A leucine on one of the target's helices marks this site, lying where the binder's first and third helices both reach it. The target is a periplasmic heavy metal sensor from Muribaculaceae, and the binder is a helical miniprotein of 81 residues.

Target sequence: MHLRLCFIALFAISVATSAAQQLNEEDRNRYINEIREYKHEFLTKELSLSKEQQRDFFPAYDEMEDRVLRIGTDTRELERQVSENAAASDVEIEAAATAVYNQKLKEGEIETEYLEKFKSILSPRQLLSLKNAEKKFTQQLLRHHRRLSRERHEEGRRGPNR

Starting binder: MSSPEKRFEELKAEAHEVLRDFYQLIMAGQLKGNKSLAEEAKELIKEFKELLKEVEDPELREKIREQIDILEFVKDVLENA

Computed backbone of the complex, before any changes:
Amino acid sequence: MHLRLCFIALFAISVATSAAQQLNEEDRNRYINEIREYKHEFLTKELSLSKEQQRDFFPAYDEMEDRVLRIGTDTRELERQVSENAAASDVEIEAAATAVYNQKLKEGEIETEYLEKFKSILSPRQLLSLKNAEKKFTQQLLRHHRRLSRERHEEGRRGPNR
Amino acid sequence: MSSPEKRFEELKAEAHEVLRDFYQLIMAGQLKGNKSLAEEAKELIKEFKELLKEVEDPELREKIREQIDILEFVKDVLENA
Repeated sequence: MHLRLCFIALFAISVATSAAQQLNEEDRNRYINEIREYKHEFLTKELSLSKEQQRDFFPAYDEMEDRVLRIGTDTRELERQVSENAAASDVEIEAAATAVYNQKLKEGEIETEYLEKFKSILSPRQLLSLKNAEKKFTQQLLRHHRRLSRERHEEGRRGPNR
Repeated sequence: MSSPEKRFEELKAEAHEVLRDFYQLIMAGQLKGNKSLAEEAKELIKEFKELLKEVEDPELREKIREQIDILEFVKDVLENA
């Protein structure tokens, strides 16, 4: 999956520059899909998923993740709208504040909705380990992006300079 | 004042939430203008650096530095997005 890691690295570098602001929808969707495929491979290895488990689990997992992302996306849009509009009504401002206060709770409620489905696919140990596997994935993804960003910054140097 | 190990676990839990939020911003395409998450990362970096001053154990010091390095990357990306 080296090509998928290359796309993730290119996106992380683009985000570190203003060029990321100009990604078109197709390139952003491709990058998001590559991150998901990398995440599927990581979780498969970390949880030792069988082929049958992969087939049943990942469609449900991606659906859950999309719904969780929608909560955060909508909340941040509400915040942006009121922060950019000095004429925002008290009702609009209160709605944005309520969404901010409720965001993590609503995300957790969505994740809990999928628990029964995950119990039917994963072993109890795999299910218990899922949250830690997700934390490991995020750390590893960001370590890779950080390392690639540093290597680009150090590009052109002839050697250590002490 | 709790033990350095307990304090590290508290800060690491907060860092996990910042990293999770950053991942969600990537997946949602919403990195631009999220100054509040950048400020959260900055405050955690400060707290980890203060903890690092109190820690002599090489293994714990390395774990603290790893969190600082990842959070610095997150902060830099958000500030430049």

Every structure and every verdict on binding here comes from prediction, not measurement.

That leucine is target Leu142, met by binder Leu19 and Phe22 from helix 1 and Ile70 from helix 3. The loop after helix 1 also reaches the target. Each step makes substitutions in the baseline, the best binder so far, and is compared with it.

## Step 1: Lys32Ala

What happens when Lys32Ala trims a side chain in the binder's loop?

Result: Predicted binding is essentially unchanged. The lysine rests against target Gln21, whereas alanine has no steady partner, and binder Ile70 also loses target Arg143. These contacts appear to contribute little here. The starting design remains the baseline.

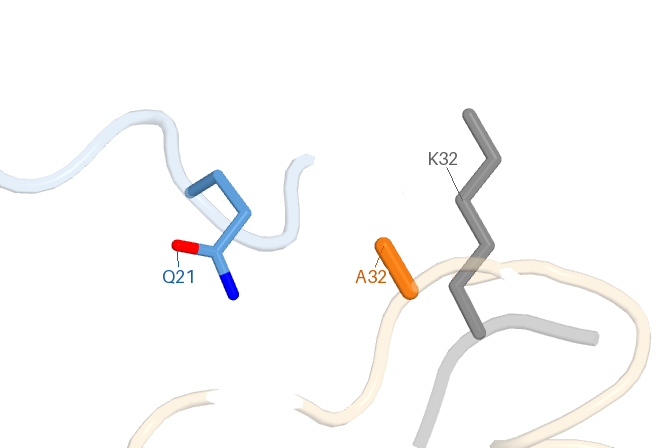
Lys32Ala near target Gln21, with the old side chain in gray, the new one in orange and the target in blue. Each close-up shows one of several predicted models, with close polar atoms joined by dashes; the discussion ignores those that don't recur across predictions.

## Step 2: His16Lys and Ala28Glu

How does helix 1 respond to the charges brought by His16Lys and Ala28Glu?

Result: Predicted affinity is much lower. In the baseline, binder His16 lies against target Lys135, and Ala28 grazes target Thr73 and Arg76. The variant cannot be placed reliably, so its contacts are unknown. Repulsion between the lysines is plausible, as is crowding by the glutamate. Neither substitution is kept.

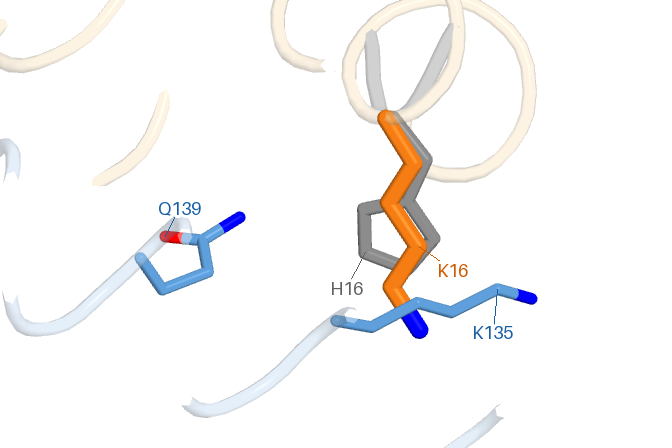
His16Lys beside target Lys135 and Gln139, with the variant laid onto the earlier design's pose.

## Step 3: Leu25Val and Leu31Lys

What follows from Leu25Val in helix 1 and Leu31Lys in the loop?

Result: Predicted affinity decreases sharply. Valine still meets target Arg76, but binder position 31 trades a hydrophobic contact with target Val15 for a glancing approach to the like-charged Arg28. Binder Asp21 and Gln24 gain contact with Arg76, while Gln30 stops lying against it. The loss of nonpolar surface may outweigh the gains, and the baseline stands.

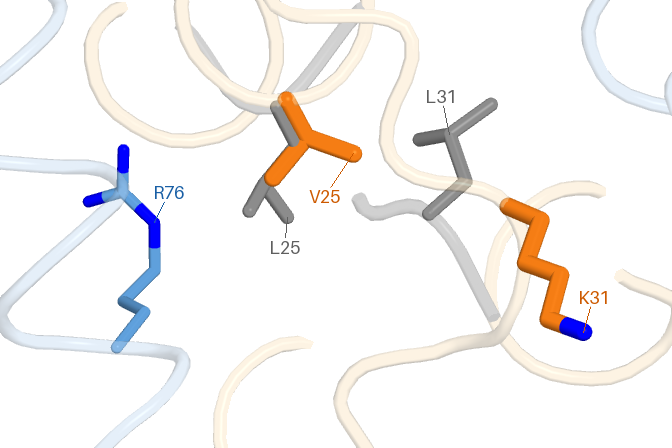
Leu31Lys and Leu25Val with target Arg76, the old binder laid onto the new pose.

## Step 4: Leu25Phe and Val77Arg

Do the larger side chains of Leu25Phe in helix 1 and Val77Arg in helix 3 suit the site?

Result: The pair is expected to reduce affinity greatly. Phenylalanine only brushes target Arg76, where leucine sits firmly. Binder Gln30 loses target Thr73, and binder Leu19 loses target Gln139. Position 77 has no steady contact in either form, so a poorly fitting ring is the likelier, though unproven, cause. Both are dropped.

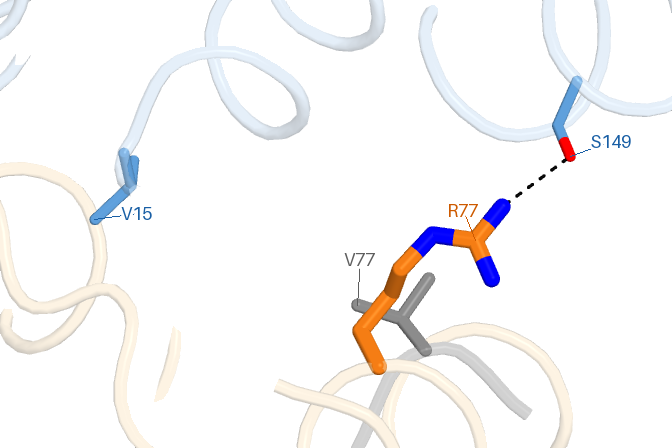
Val77Arg with target Val15 and Ser149.

## Step 5: Lys12Phe and Gln30Glu

What is the effect of Lys12Phe in helix 1 together with Gln30Glu in the loop?

Result: Predicted affinity increases. Binder Phe12 reaches target Gln139, which the lysine does not, while binder Leu19 lets go of it. Glu30 still hydrogen-bonds to target Thr73, and its negative charge turns the hydrogen bond with target Arg76 into a salt bridge. Either substitution could be responsible, and both enter the baseline.

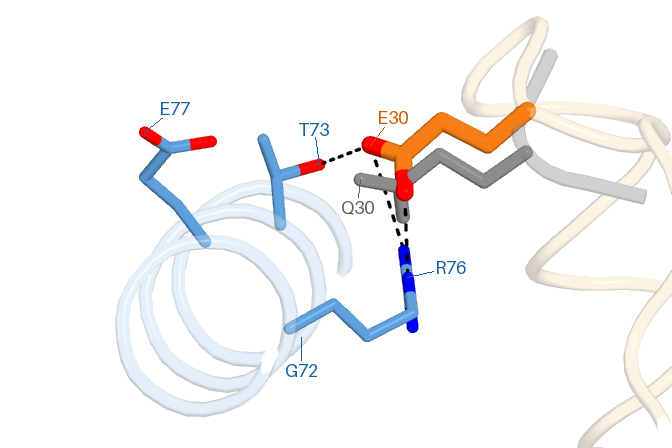
Gln30Glu among target Gly72, Thr73, Arg76 and Glu77.

## Step 6: Phe22Tyr

Does the hydroxyl that Phe22Tyr adds to helix 1 matter?

Result: Predicted affinity stays about level. Either ring covers target Leu142, and the hydroxyl finds no target partner. Binder Glu30 settles against target Arg76 without evident benefit. The baseline keeps Phe22.

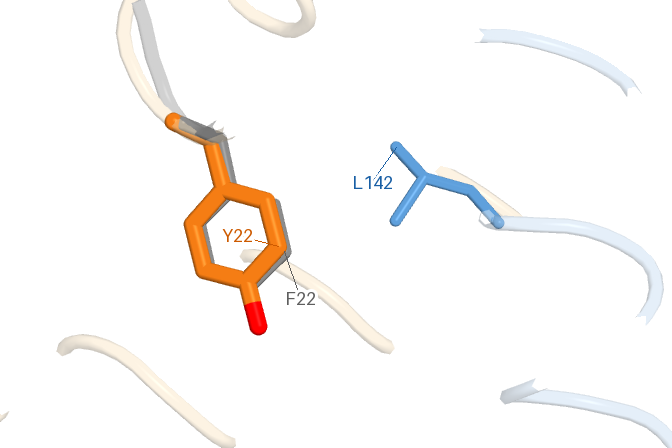
Phe22Tyr next to target Leu142.

## Step 7: Gly29Phe and Glu66Asp

How does the binder fare with Gly29Phe in the loop and Glu66Asp in helix 3?

Result: Predicted binding is improved. Glycine scarcely reaches target Arg28 and Ile32, whereas phenylalanine spreads over them and over Ala20, Leu23 and Tyr31. The shorter Asp66 retains the salt bridge to target Arg143, and binder Tyr23 loses a hydrogen bond to target Lys39. The ring is the more visible change, but its effect is not isolated. Both are carried forward.

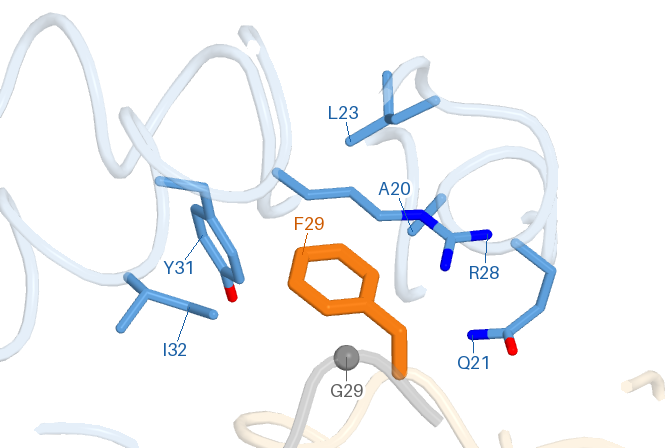
Gly29Phe with target Ala20, Leu23, Arg28, Tyr31 and Ile32.

## Step 8: Phe22Leu and Met27Tyr

What if helix 1 loses one ring and gains another, through Phe22Leu and Met27Tyr?

Result: Predicted binding is strongly reduced. Binder Leu22 hardly reaches target Leu142. Tyr27 keeps target Ile32 and Leu69 and hydrogen-bonds to Arg36, but gives up methionine's contact with Ile35. Binder Tyr23 also loses target Glu65 and Phe137. A polar gain seems unable to offset a poorer hydrophobic fit, and the pair is discarded.

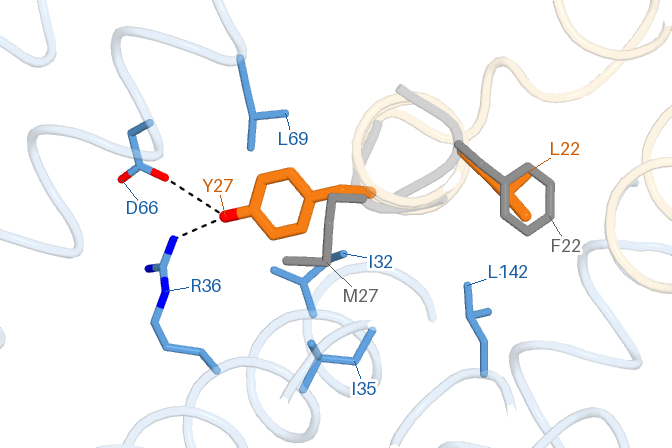
Met27Tyr and Phe22Leu with target Ile32, Ile35, Arg36, Leu69 and Leu142.

## Step 9: Asp21Gln and Gln67His

What do the polar exchanges Asp21Gln in helix 1 and Gln67His in helix 3 bring?

Result: Predicted affinity is lower. Neutral glutamine cannot keep aspartate's salt bridge to target Lys104, and histidine loses the hydrogen bond to target Gln139. Binder Arg20 is no longer close to Lys104, but also forfeits its bridge to target Glu111. The missing polar links probably explain the decline. The baseline stays.

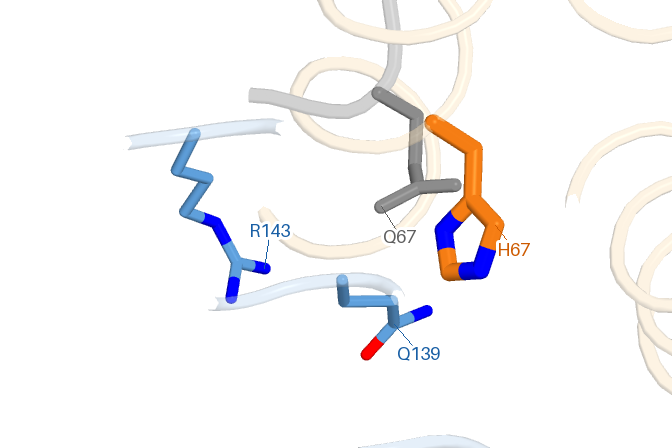
Gln67His near target Gln139 and Arg143.

## Step 10: Ala38Leu and Phe73Tyr

Do Ala38Leu in helix 2 and Phe73Tyr in helix 3 shift the prediction?

Result: There is little change in predicted affinity. Binder position 38 has no steady target contact either way, and tyrosine lies along target His145 and Arg146 as phenylalanine does. The shared ring appears sufficient. Neither is adopted.

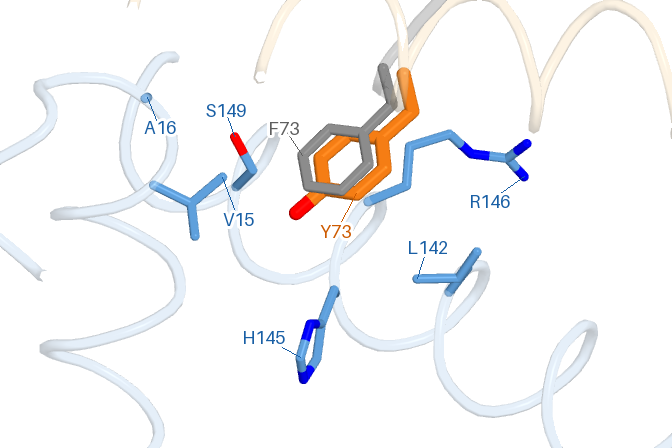
Phe73Tyr with target Leu142, His145, Arg146 and Ser149.

## Step 11: Gln24Lys and Phe29Gly

What happens when Gln24Lys in helix 1 accompanies the loop reversion Phe29Gly?

Result: Predicted binding is about the same. Lys24 keeps target Leu69 and takes over the salt bridge to target Glu107 from binder Arg20. Glycine surrenders the ring's broad contact, while binder Tyr23 regains target Lys39. Either gains and losses cancel, or the ring matters less than its footprint suggests. The baseline is retained.

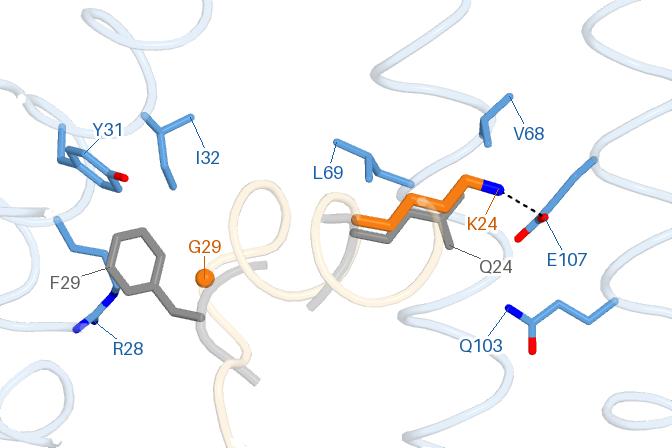
Phe29Gly and Gln24Lys with target Arg28, Tyr31, Ile32, Leu69 and Glu107.

## Step 12: Arg20His and Ala28Trp

How do Arg20His and Ala28Trp, both in helix 1, affect the complex?

Result: A large decrease in predicted affinity follows. Histidine loses arginine's salt bridges to target Glu107 and Glu111. Tryptophan gains contact with target Leu69 and Thr73, yet the bridges from binder Asp21 to target Lys104 and from binder Glu30 to target Arg76 disappear. Lost charge and added bulk may both contribute, and neither substitution survives.

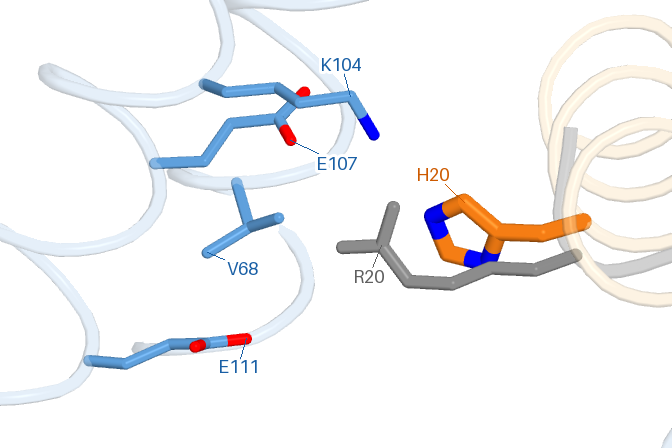
Arg20His among target Val68, Lys104, Glu107 and Glu111.

## Step 13: Leu25Asp and Met27Trp

What comes of placing an acid and a large ring in helix 1 with Leu25Asp and Met27Trp?

Result: Predicted affinity is far lower. Binder Leu25 normally leans on target Arg76, and Met27 nestles among target Ile32, Ile35 and Leu69. The variant has no dependable pose. Tryptophan may be too large for that patch, or aspartate a poor replacement for nonpolar contact along the arginine. Both are set aside.

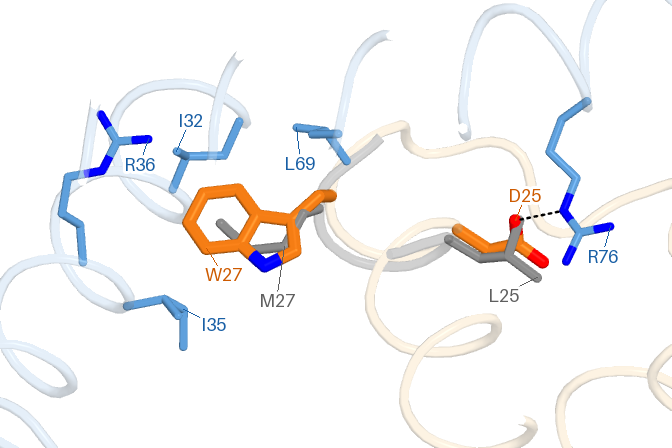
Met27Trp and Leu25Asp with target Ile32, Ile35, Leu69 and Arg76.

## Step 14: His16Asn

What does His16Asn do on its own in helix 1?

Result: This substitution is expected to enhance affinity. Asparagine stays against target Lys135 and adds a hydrogen bond to target Gln139, which binder Leu19 now touches again. A backbone hydrogen bond between binder Asn80 and target Ser18 is lost. The small neutral amide seems to suit this polar spot, and Asn16 joins the baseline.

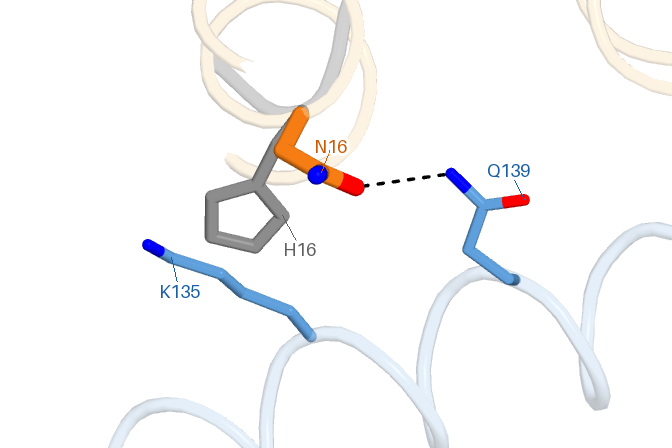
His16Asn beside target Lys135 and Gln139.

## Step 15: Ser3Glu and Glu30Gln

Does it matter if Ser3Glu adds a charge near the binder's start while Glu30Gln removes one from the loop?

Result: Predicted affinity holds roughly steady. Position 3 makes no lasting target contact. Gln30 gives up salt bridges to target Arg76 and Arg80 but hydrogen-bonds to Arg76 and the Thr73 backbone. The charge at position 30 thus looks dispensable, which cautions against crediting it for step 5. The baseline is unaltered.

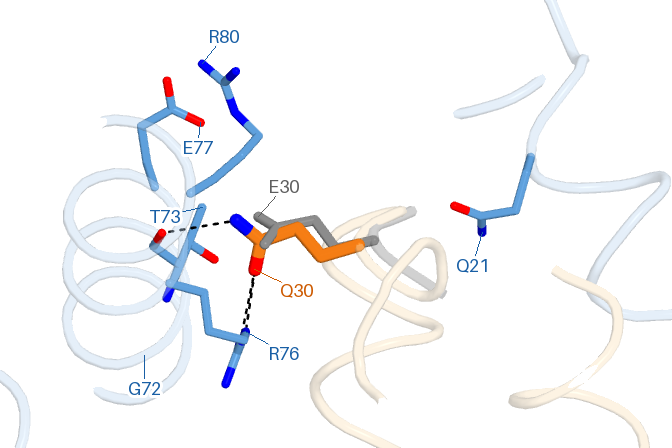
Glu30Gln with target Thr73, Arg76 and Arg80.

## Step 16: Gln24Lys and Phe73Tyr

How do Gln24Lys in helix 1 and Phe73Tyr in helix 3 behave together?

Result: Predicted binding is effectively unchanged. Lys24 again replaces binder Arg20 at target Glu107, and now sits near the positive target Lys104. Tyr73 preserves the contacts with target His145 and Arg146. Exchanging one salt bridge for another apparently gains nothing, and neither is kept.

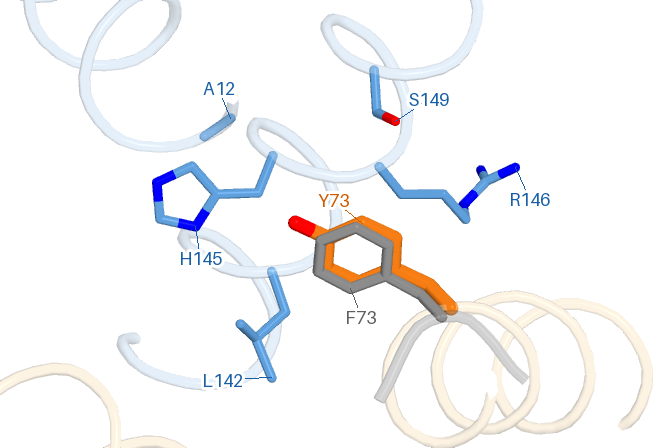
Phe73Tyr near target Leu142, His145, Arg146 and Ser149.

## Step 17: Asp69Glu and Ile70Leu

What do the conservative substitutions Asp69Glu and Ile70Leu do in helix 3?

Result: Predicted affinity barely moves. The longer acid adds a salt bridge to its contact with target Arg146, and leucine meets target Leu142 and Arg143 as isoleucine does. The contacts do not explain why the new bridge brings no gain. The baseline stands.

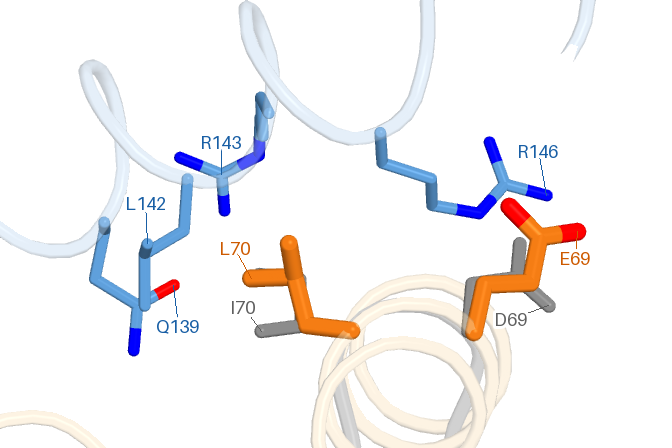
Ile70Leu and Asp69Glu with target Gln139, Leu142, Arg143 and Arg146.

## Step 18: Phe29Gln and Val77Ser

What if Phe29Gln in the loop and Val77Ser in helix 3 make the binder more polar?

Result: Predicted affinity is comparable to the baseline's. Glutamine loses target Tyr31 but keeps Arg28 and Ile32, adding a hydrogen bond to Arg28 that may compensate. Position 77 only skims the target, at Thr17 before and Ala16 after. Neither is carried forward.

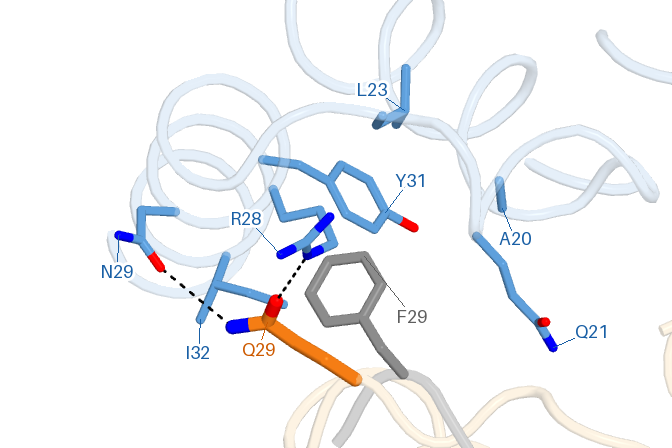
Phe29Gln with target Arg28, Tyr31 and Ile32.

## What the target wants

The best design is the baseline from step 14, carrying Lys12Phe, His16Asn, Gly29Phe, Gln30Glu and Glu66Asp. Its predicted affinity is much higher than the starting binder's, and its interface is modelled with confidence.

Final binder: MSSPEKRFEELFAEANEVLRDFYQLIMAFELKGNKSLAEEAKELIKEFKELLKEVEDPELREKIRDQIDILEFVKDVLENA

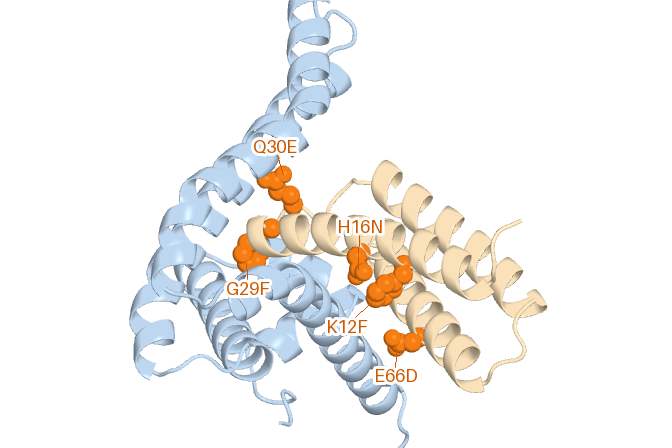
The whole final complex, with the target pale blue, the binder pale orange and side chains that differ from the start as orange spheres.

The predictions favor a closely fitted hydrophobic face on helix 1. Binder Leu19 and an aromatic ring at position 22 cover target Leu142, and binder Tyr23 joins target Glu65, Phe137 and Leu141. Binder Leu25 and Ile26 meet target Arg76 and Tyr31 respectively, while the flexible Met27 fits among target Ile32, Ile35 and Leu69.

Around this face, they favor complementary polar groups: binder Arg20 for target Glu107 and Glu111, binder Asp21 for target Lys104, and amides at binder positions 16 and 67 for target Gln139. Of the adopted substitutions, only His16Asn has its predicted benefit isolated, and Phe12 has no steady target contact in the final model.

The loop and helix 3 allow more choice. Phenylalanine or glutamine serves at binder position 29, glutamate or glutamine at 30, an acid at 66 and 69, isoleucine or leucine at 70, and phenylalanine or tyrosine at 73.

The predictions disfavor large rings at binder position 27, replacing Leu25, shrinking Phe22, bulk or charge at 28, lysine at 16 or 31, and removing the charges at 20 and 21. Each warning comes from paired substitutions, so it marks a risk and leaves the individual cause open.